The target is a DUF3617 domain-containing protein from Mesorhizobium.

Target sequence: MRYFLLVLSALILASPVQARTISYGARAGMELTIVKKTGIGTSHASILTKHTRQNAIGFCRDYVGKVTEDCIAKEMNTPLHLEITADCKTGKFTTFYGANMLFQGRSPAGSATDYLITDTDENVVLDGSGASGYDYTLEQFKTLCPNRVK

Starting minibinder sequence: VKKDIKEIRKLVKKIKEALKTNLEKGKKLLEKLVKLVNEVFKKYGLEPKYGEKIKEIPEKAENVEEMIAMLSDIIDDILDDLKKKNVALEEQ

Structure prediction before any mutation:
Amino acid sequence: MRYFLLVLSALILASPVQARTISYGARAGMELTIVKKTGIGTSHASILTKHTRQNAIGFCRDYVGKVTEDCIAKEMNTPLHLEITADCKTGKFTTFYGANMLFQGRSPAGSATDYLITDTDENVVLDGSGASGYDYTLEQFKTLCPNRVK
Amino acid sequence: VKKDIKEIRKLVKKIKEALKTNLEKGKKLLEKLVKLVNEVFKKYGLEPKYGEKIKEIPEKAENVEEMIAMLSDIIDDILDDLKKKNVALEEQ
């Protein structure tokens, strides 16, 4: 009986189209679903997101390790700015945590990071540690301004 | 909240440098970080759940490199929690 082989083939071919996501924070499953992109790469770039139930399930599964309705509800109620914006010419942008950032191009030789990003509210250079939020902050900027990051 | 985040980042930077050059100084600064994090979380009505994880670093880590990695991992969670709190306060 070839039913098992047909089921495997159907599973491969029937993979659902996944909505694009973007990281808002440092941990697995800290993601938002992109709803709309406007002016990507321009001085008026923006990304609108939604914090979906599927995003919250991913967080509870992959980070917390336990998928419960309490975990999902708590994650879906996370306070976030769901729209981020950039001026790709100046490098000014905003994050899902509501921070104002400045992308300044490549870091000097010998730096811990490939790109120089400053939190302009705090006047702090992101040093590449998880504490700085460098990785997800760079991902957010690269999504807004793809031609500024290689 | 942003000032508190800046103080935590500043102390963490001092700790990482001290752990590489003067282990006893680094451990002393870790104790200071426990107090700072607990005070900041209490200030904003957050459960102070990270202090014990920080205290465990010197006992569980096999070397300085692992101490730094464990600290970075815990600080990621601390700062995500504080950044979420900052967004909530801005909406008031």
């Amino acid at each position: 009986m070839r039913y098992f082989l047909l089921v495997l083939s159907a599973l491969i071919l029937a993979s659902p189209v996944q909505a694009r996501t973007i990281s808002y924070g440092a941990r697995a499953g800290m993601e938002l679903t992109i709803v709309k992109k406007t002016g990507i790469g321009t001085s008026h770039a923006s990304i609108l997101t939604k914090h979906t139930r599927q995003n919250a399930i991913g967080f509870c599964r992959d980070y917390v390790g336990k998928v419960t309705e309490d975990c999902i509800a708590k994650e879906m109620n996370t306070p976030l700015h769901l729209e981020i914006t950039a001026d790709c010419k100046t490098g000014k942008f905003t994050t899902f945590y509501g921070a104002n950032m400045l992308f300044q191009g490549r870091s000097p030789a010998g730096s811990a990071t490939d790109y120089l990003i400053t939190d302009t509210d705090e006047n702090v250079v992101l040093d590449g540690s998880g504490a700085s939020g460098y990785d997800y902050t760079l991902e957010q900027f690269k999504t807004l301004c793809p031609n500024r990051v290689k | 909240v942003k000032k508190d985040i800046k103080e935590i980042r500043k102390l963490v930077k001092k700790i990482k440098e001290a752990l590489k050059t003067n282990l006893e100084k680094g451990k002393k600064l870790l104790e200071k970080l426990v107090k700072l994090v607990n005070e900041v979380f209490k200030k904003y009505g957050l459960e102070p759940k990270y202090g014990e994880k920080i205290k465990e670093i010197p006992e569980k880590a096999e070397n300085v490199e692992e101490m730094i990695a464990m600290l970075s991992d815990i600080i990621d969670d601390i700062l995500d929690d504080l950044k979420k709190k900052n967004v909530a306060l801005e909406e008031q």

All structures here are computed, and every effect on binding is a prediction drawn from them that has not been checked by experiment.

## Step 1: I75N

The mutation I75N, in helix 4 of the binder, is predicted to leave the stability of the complex essentially unchanged. Isoleucine rests against target A131, whereas the polar asparagine only grazes it. This small hydrophobic contact appears to contribute little, although contacts gained and lost elsewhere may mask its value. The starting design remains the current lead.

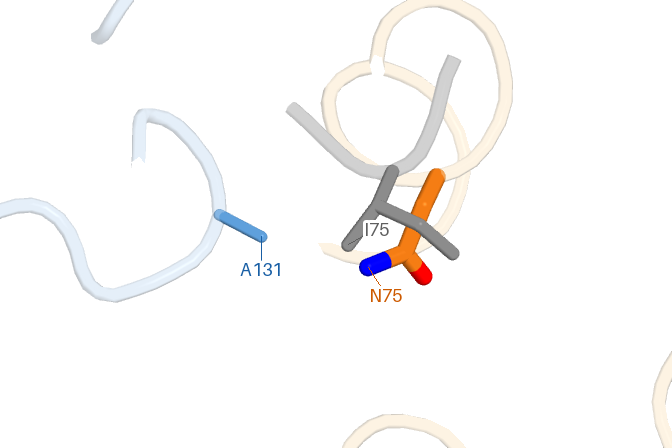
Binder mutation I75N beside target A131, with the old side chain in gray, the new one in orange and the target in blue. Only one of the repeated predictions is pictured each time, with dashes for its possible hydrogen bonds; the description keeps to bonds found in a majority of the models.

## Step 2: D76H

At the next position in helix 4, D76H has no appreciable effect on predicted stability. Aspartate lies against target A26 and G130 and hydrogen bonds to the backbone of A131. Histidine also reaches target R27 and bonds to the backbone of G130 instead. One backbone bond seems to substitute for the other, and the current lead keeps D76.

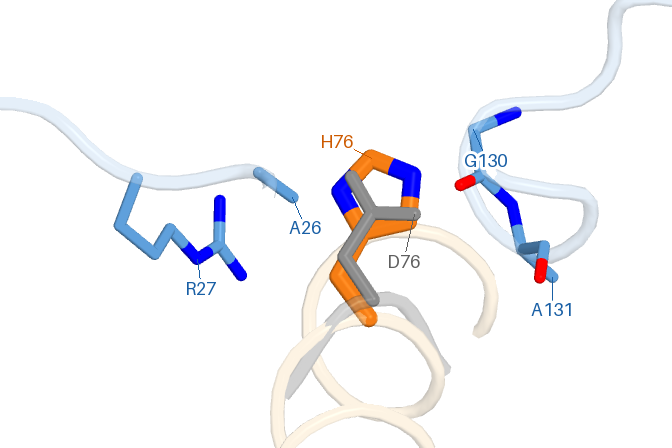
Binder mutation D76H with target A26, R27, G130 and A131.

## Step 3: D80F

D80F, one turn farther along the helix, is predicted to destabilize the complex. Aspartate fits against target M30 and Y97, hydrogen bonding to Y97 and to the backbone of A26. Phenylalanine is bulkier and its ring cannot form these bonds, which suggests a poor match, but the modelled pose is too uncertain to show its contacts. The mutation is set aside.

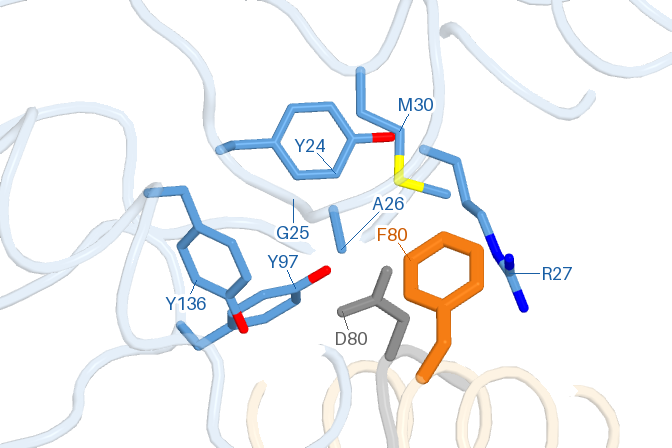
Binder mutation D80F among target residues including A26, M30, Y97 and Y136.

## Step 4: V87W

A large destabilization is predicted for V87W, toward the end of helix 4. The compact, branched valine nestles among target P79, L80, H81 and Y97. No reliable pose emerges for the tryptophan variant, so it is only an inference that its double ring is too large for this site. Valine stays.

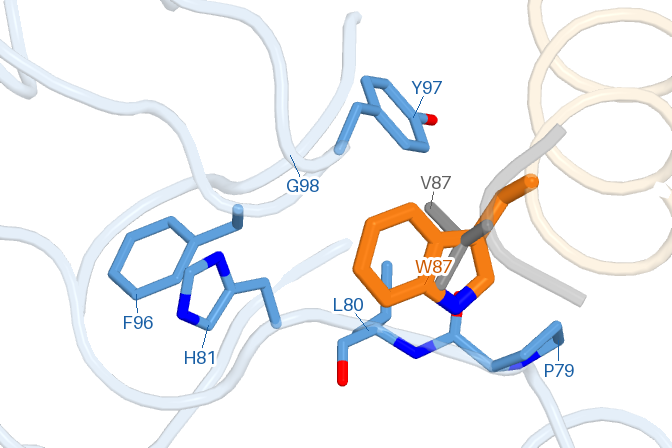
Binder mutation V87W near target P79, L80, H81 and Y97.

## Step 5: K83R

The conservative mutation K83R in helix 4 is predicted to stabilize the complex. Lysine lies along target Y97 and hydrogen bonds to Y136. Arginine preserves both interactions and adds a hydrogen bond to the backbone of target A131. Its flat guanidinium group carries several donors and may be better at bridging these partners.

The gain comes even though binder I75 loses touch with target A131, binder D76 and D80 lose their contacts with target A26, and binder loop residue K49 approaches the similarly charged target K74. The K83R variant becomes the current lead.

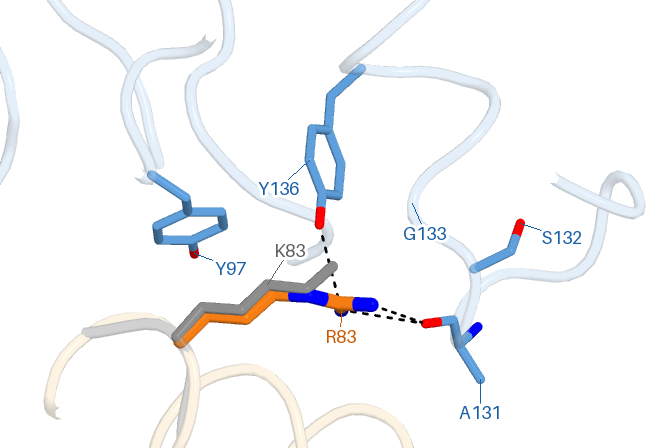
Binder mutation K83R with target Y97, A131, S132, G133 and Y136.

## Step 6: D81Q

Made on this new lead, D81Q is predicted to be neutral. Neither aspartate nor glutamine at this helix 4 position keeps a lasting contact with the target, which probably explains why the charge is dispensable. Binder K49 no longer sits close to target K74, but no net benefit follows, and D81 is retained.

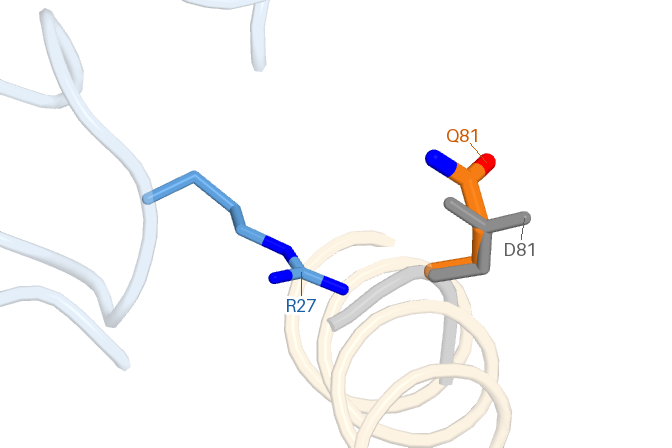
Binder mutation D81Q shown with target R27.

## Step 7: D80F

With R83 now in the binder, D80F is predicted to destabilize the complex severely. Phenylalanine touches target M30, as aspartate does, but the hydrogen bond to target Y97 disappears. Together with step 3, this suggests that the site needs a small polar partner for the tyrosine hydroxyl more than it needs hydrophobic surface. The current lead is unchanged.

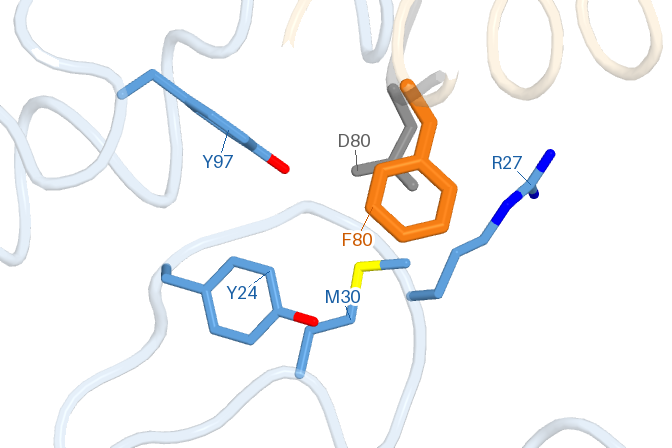
Binder mutation D80F with target Y24, R27, M30 and Y97.

## Step 8: E91Q

Near the binder's C terminus, E91Q is predicted to stabilize the complex. Glutamate only brushes target L80 and H81, whereas glutamine forms a hydrogen bond to the backbone of L80. The two side chains are nearly the same size, but an amide can donate a hydrogen bond and is easier to withdraw from water than a carboxylate. Either property could account for the gain. Q91 joins R83 in the current lead.

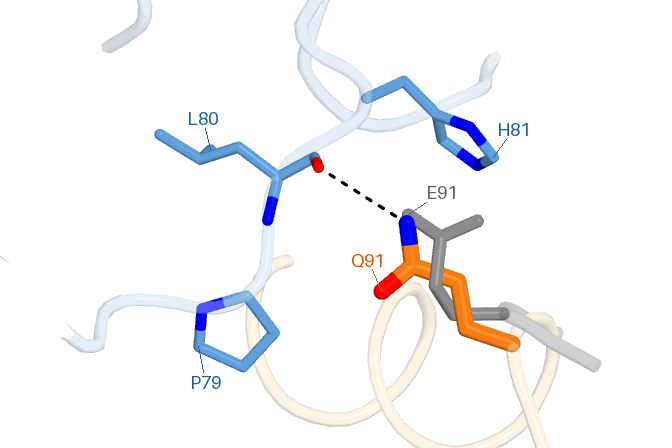
Binder mutation E91Q beside target P79, L80 and H81.

## Step 9: V87M

V87M is expected to destabilize the complex strongly. Methionine meets the same target residues as valine, namely P79, L80, H81 and Y97, so the identity of its neighbors does not explain the result. Contacts shift elsewhere, including the loss of the one between binder A88 and target P79. A longer, more flexible side chain may seat this end of the helix less well. The mutation is not kept.

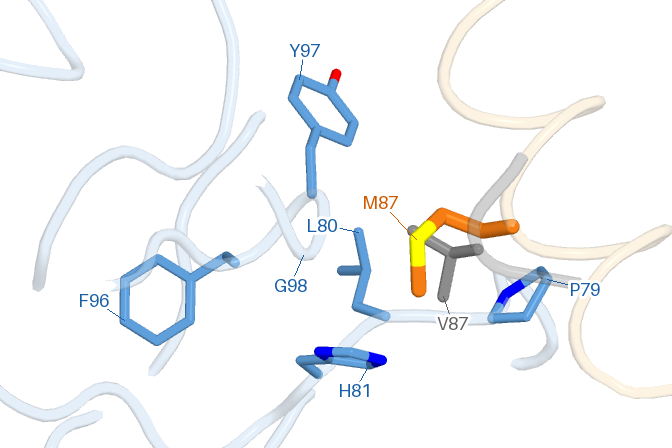
Binder mutation V87M among target P79, L80, H81 and Y97.

## Step 10: D76E

Lengthening an acidic side chain in helix 4 with D76E is predicted to stabilize the complex. Aspartate touches target G130 and hydrogen bonds to the backbone of A131. Glutamate gives up that bond, stays against G130, and now lies alongside target R27, forming a salt bridge with it.

The extra methylene group apparently brings the negative charge within reach of the arginine. Histidine also touches target R27 in step 2, without a salt bridge or a benefit, which points to charge pairing as the useful feature. E76 is carried forward.

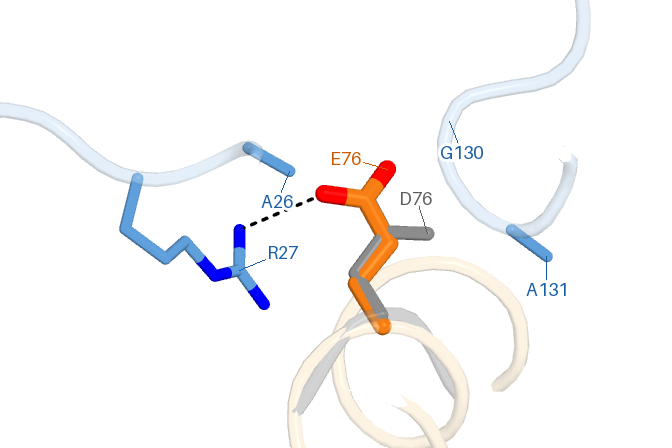
Binder mutation D76E with target A26, R27, G130 and A131.

## Step 11: I75N

On the updated lead, I75N again makes little difference to predicted stability. Here both isoleucine and asparagine have only marginal contact with target A131. In helix 1, binder R9 exchanges a salt bridge to target D127 for one to E122, with no evident consequence. Position 75 appears peripheral in both backgrounds, and isoleucine is left in place.

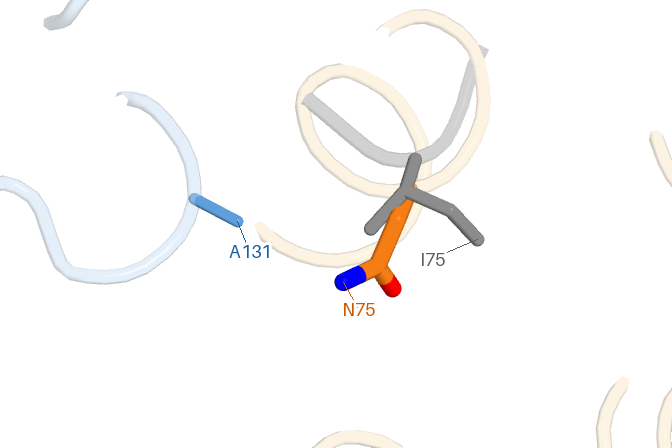
Binder mutation I75N next to target A131.

## Step 12: L79R

L79R, in helix 4, is predicted to destabilize the complex greatly. Leucine makes a simple nonpolar contact with target A131. Arginine touches target A131 and S132, hydrogen bonds to the A131 backbone and forms a salt bridge with D119.

These additions alone would not suggest a loss. However, binder K2, K6 and R9 in helix 1 lose contacts with target E122, V124 and D127, respectively. The long, charged side chain may disturb that neighboring helix, or be costly to strip of water. The current lead keeps leucine.

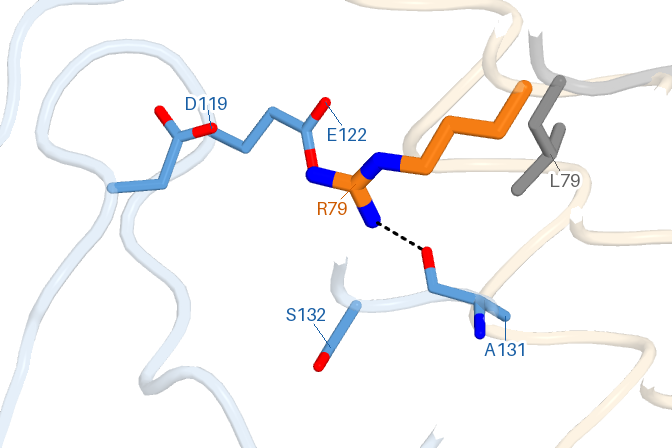
Binder mutation L79R with target D119, E122, A131 and S132.

## Step 13: R83A

Shortening the side chain with R83A brings a large predicted destabilization. Alanine still touches target Y97, but its methyl group cannot reproduce the hydrogen bonds from arginine to target Y136 and the A131 backbone. Contact with Y97 therefore seems insufficient without the reach and polar tip of the longer residue. R83 is retained.

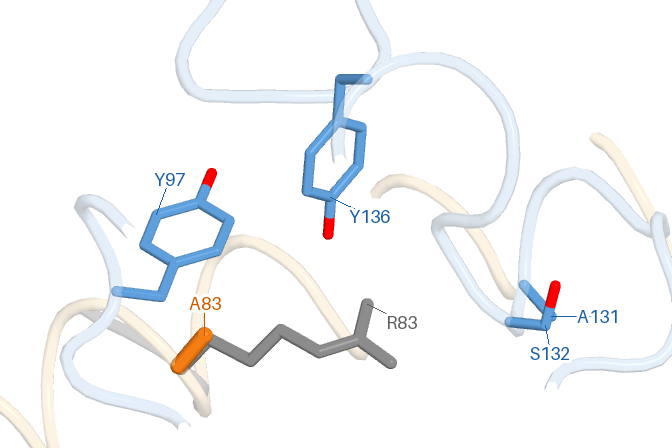
Binder mutation R83A near target Y97, A131, S132 and Y136.

## Step 14: K84R

At the adjacent position, K84R is predicted to destabilize the complex markedly. Lysine rests against target Y24 and T78. Arginine touches target T78 and Y97, hydrogen bonds to Y24 and forms a salt bridge with E75. These contacts look favorable and do not account for the outcome. The same substitution that helps at position 83 thus fares badly one residue away, and K84 stays.

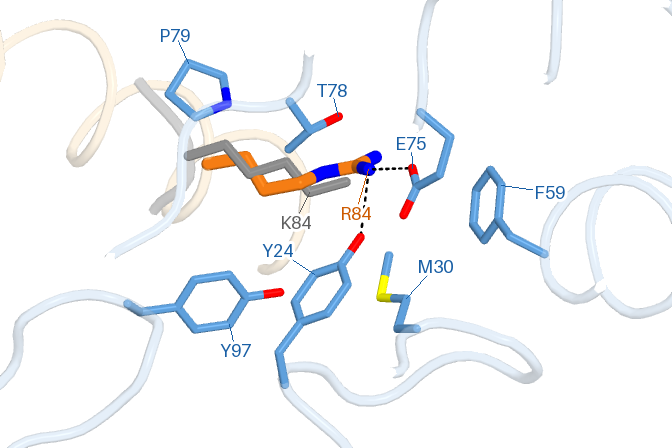
Binder mutation K84R among target residues including Y24, E75, T78 and Y97.

## Step 15: V87W

Applied to the current lead, V87W is once more predicted to destabilize the complex. Tryptophan keeps the neighbors of valine, extends to target G98 and hydrogen bonds to the backbone of target L80. Although some contacts form elsewhere, binder E90 loses its hydrogen bond to target H81, and binder D73 its salt bridge to target R27. Making room for the ring plausibly shifts the helix, consistent with the poor showing of both larger residues tried here. Valine is kept.

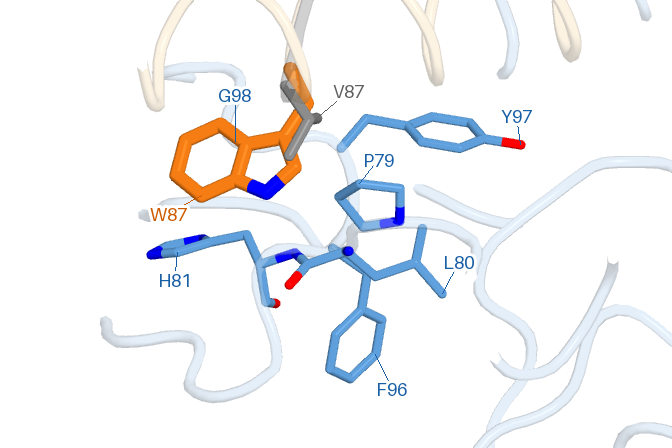
Binder mutation V87W with target P79, L80, H81, F96, Y97 and G98.

## Step 16: R9S

In helix 1, R9S is predicted to stabilize the complex. Arginine forms a salt bridge with target D127 and touches S132, while serine has no persistent contact with the target. Meanwhile, binder I75 and E76 both settle against target A131. Removing a bulky side chain may let helix 4 sit closer, outweighing the lost salt bridge, though the evidence is indirect. S9 enters the current lead.

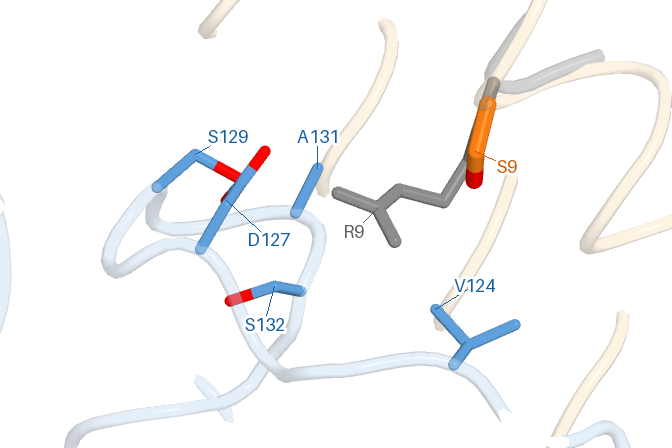
Binder mutation R9S with target V124, D127, S129, A131 and S132.

## Step 17: N86R

The prediction for N86R, in helix 4, is a less stable complex. Asparagine makes only glancing contact with target Y97, and arginine adds a hydrogen bond to that residue's backbone. Binder K84 also gains contact with target Y97. Nothing in these changes explains the loss, and the mutation is dropped.

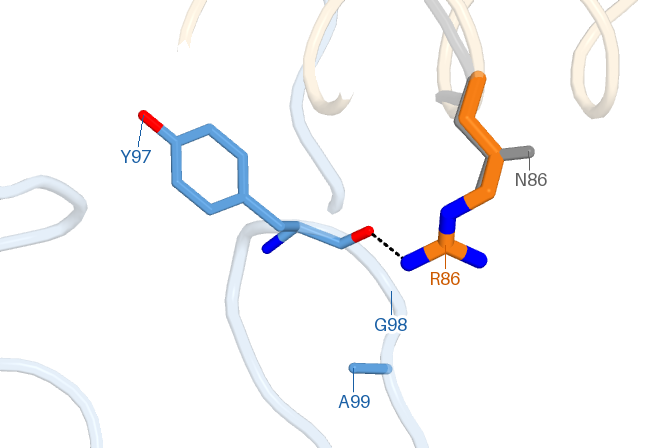
Binder mutation N86R beside target Y97, G98 and A99.

## Step 18: R83K

Restoring the original lysine with R83K is predicted to destabilize the complex. In this background both residues lie against target Y97 and hydrogen bond to Y136 and the A131 backbone. The mere presence of the A131 bond, gained in step 5, therefore cannot fully explain the advantage of arginine. Its planar group may offer better bonding geometry or a broader face to the tyrosine. R83 stays.

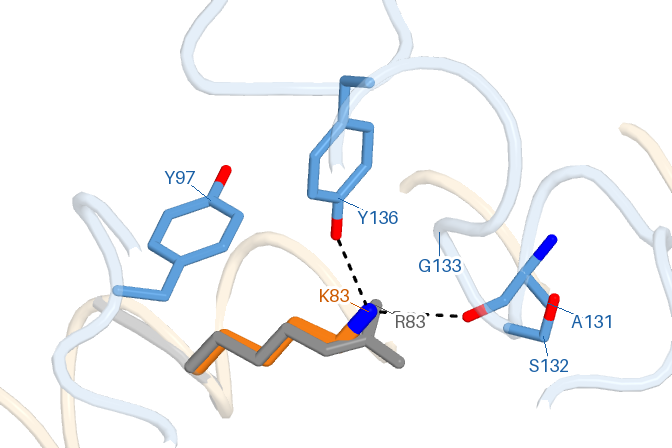
Binder mutation R83K with target Y97, A131, S132, G133 and Y136.

## What the target favors

The best design of the series is the lead from step 16, which carries R9S, D76E, K83R and E91Q. It is predicted to form a far more stable complex than the starting design, and its interface is modelled with confidence.

Final sequence: VKKDIKEISKLVKKIKEALKTNLEKGKKLLEKLVKLVNEVFKKYGLEPKYGEKIKEIPEKAENVEEMIAMLSDIIEDILDDLRKKNVALEQQ

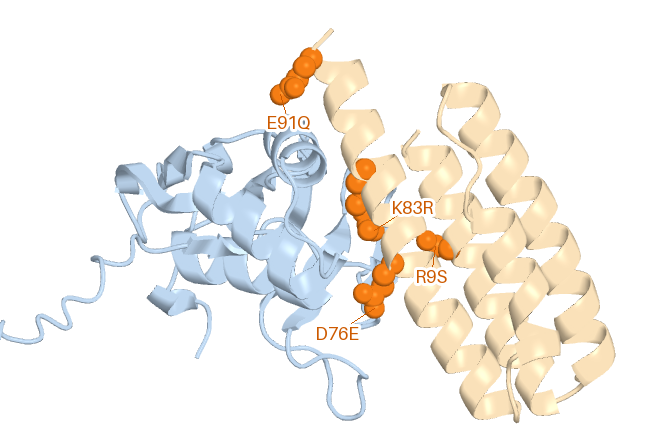
The whole final complex, with the target in pale blue, the binder in pale orange and the side chains that differ from the start as orange spheres.

The predictions favor an interface carried by binder helix 4. Acidic residues at 73, 76 and 77 pair with target R27, with glutamate providing the reach at 76. Position 80 suits a small hydrogen bond acceptor facing target Y97, and position 83 suits an arginine that spans target Y97, A131 and Y136. Leucine at 79 and a compact valine at 87 supply nonpolar contacts, while binder E90 and a neutral amide at 91 hydrogen bond to target H81 and the L80 backbone, respectively. In helix 1, K2 and K6 engage target D121, E122 and V124, and a small serine is preferred to arginine at 9.

Binder positions 75 and 81 tolerate the polar replacements tried. The predictions argue against an aromatic ring at 80, larger side chains at 87, shorter ones at 83, and arginine at 79, 84 or 86, even where it adds hydrogen bonds or salt bridges.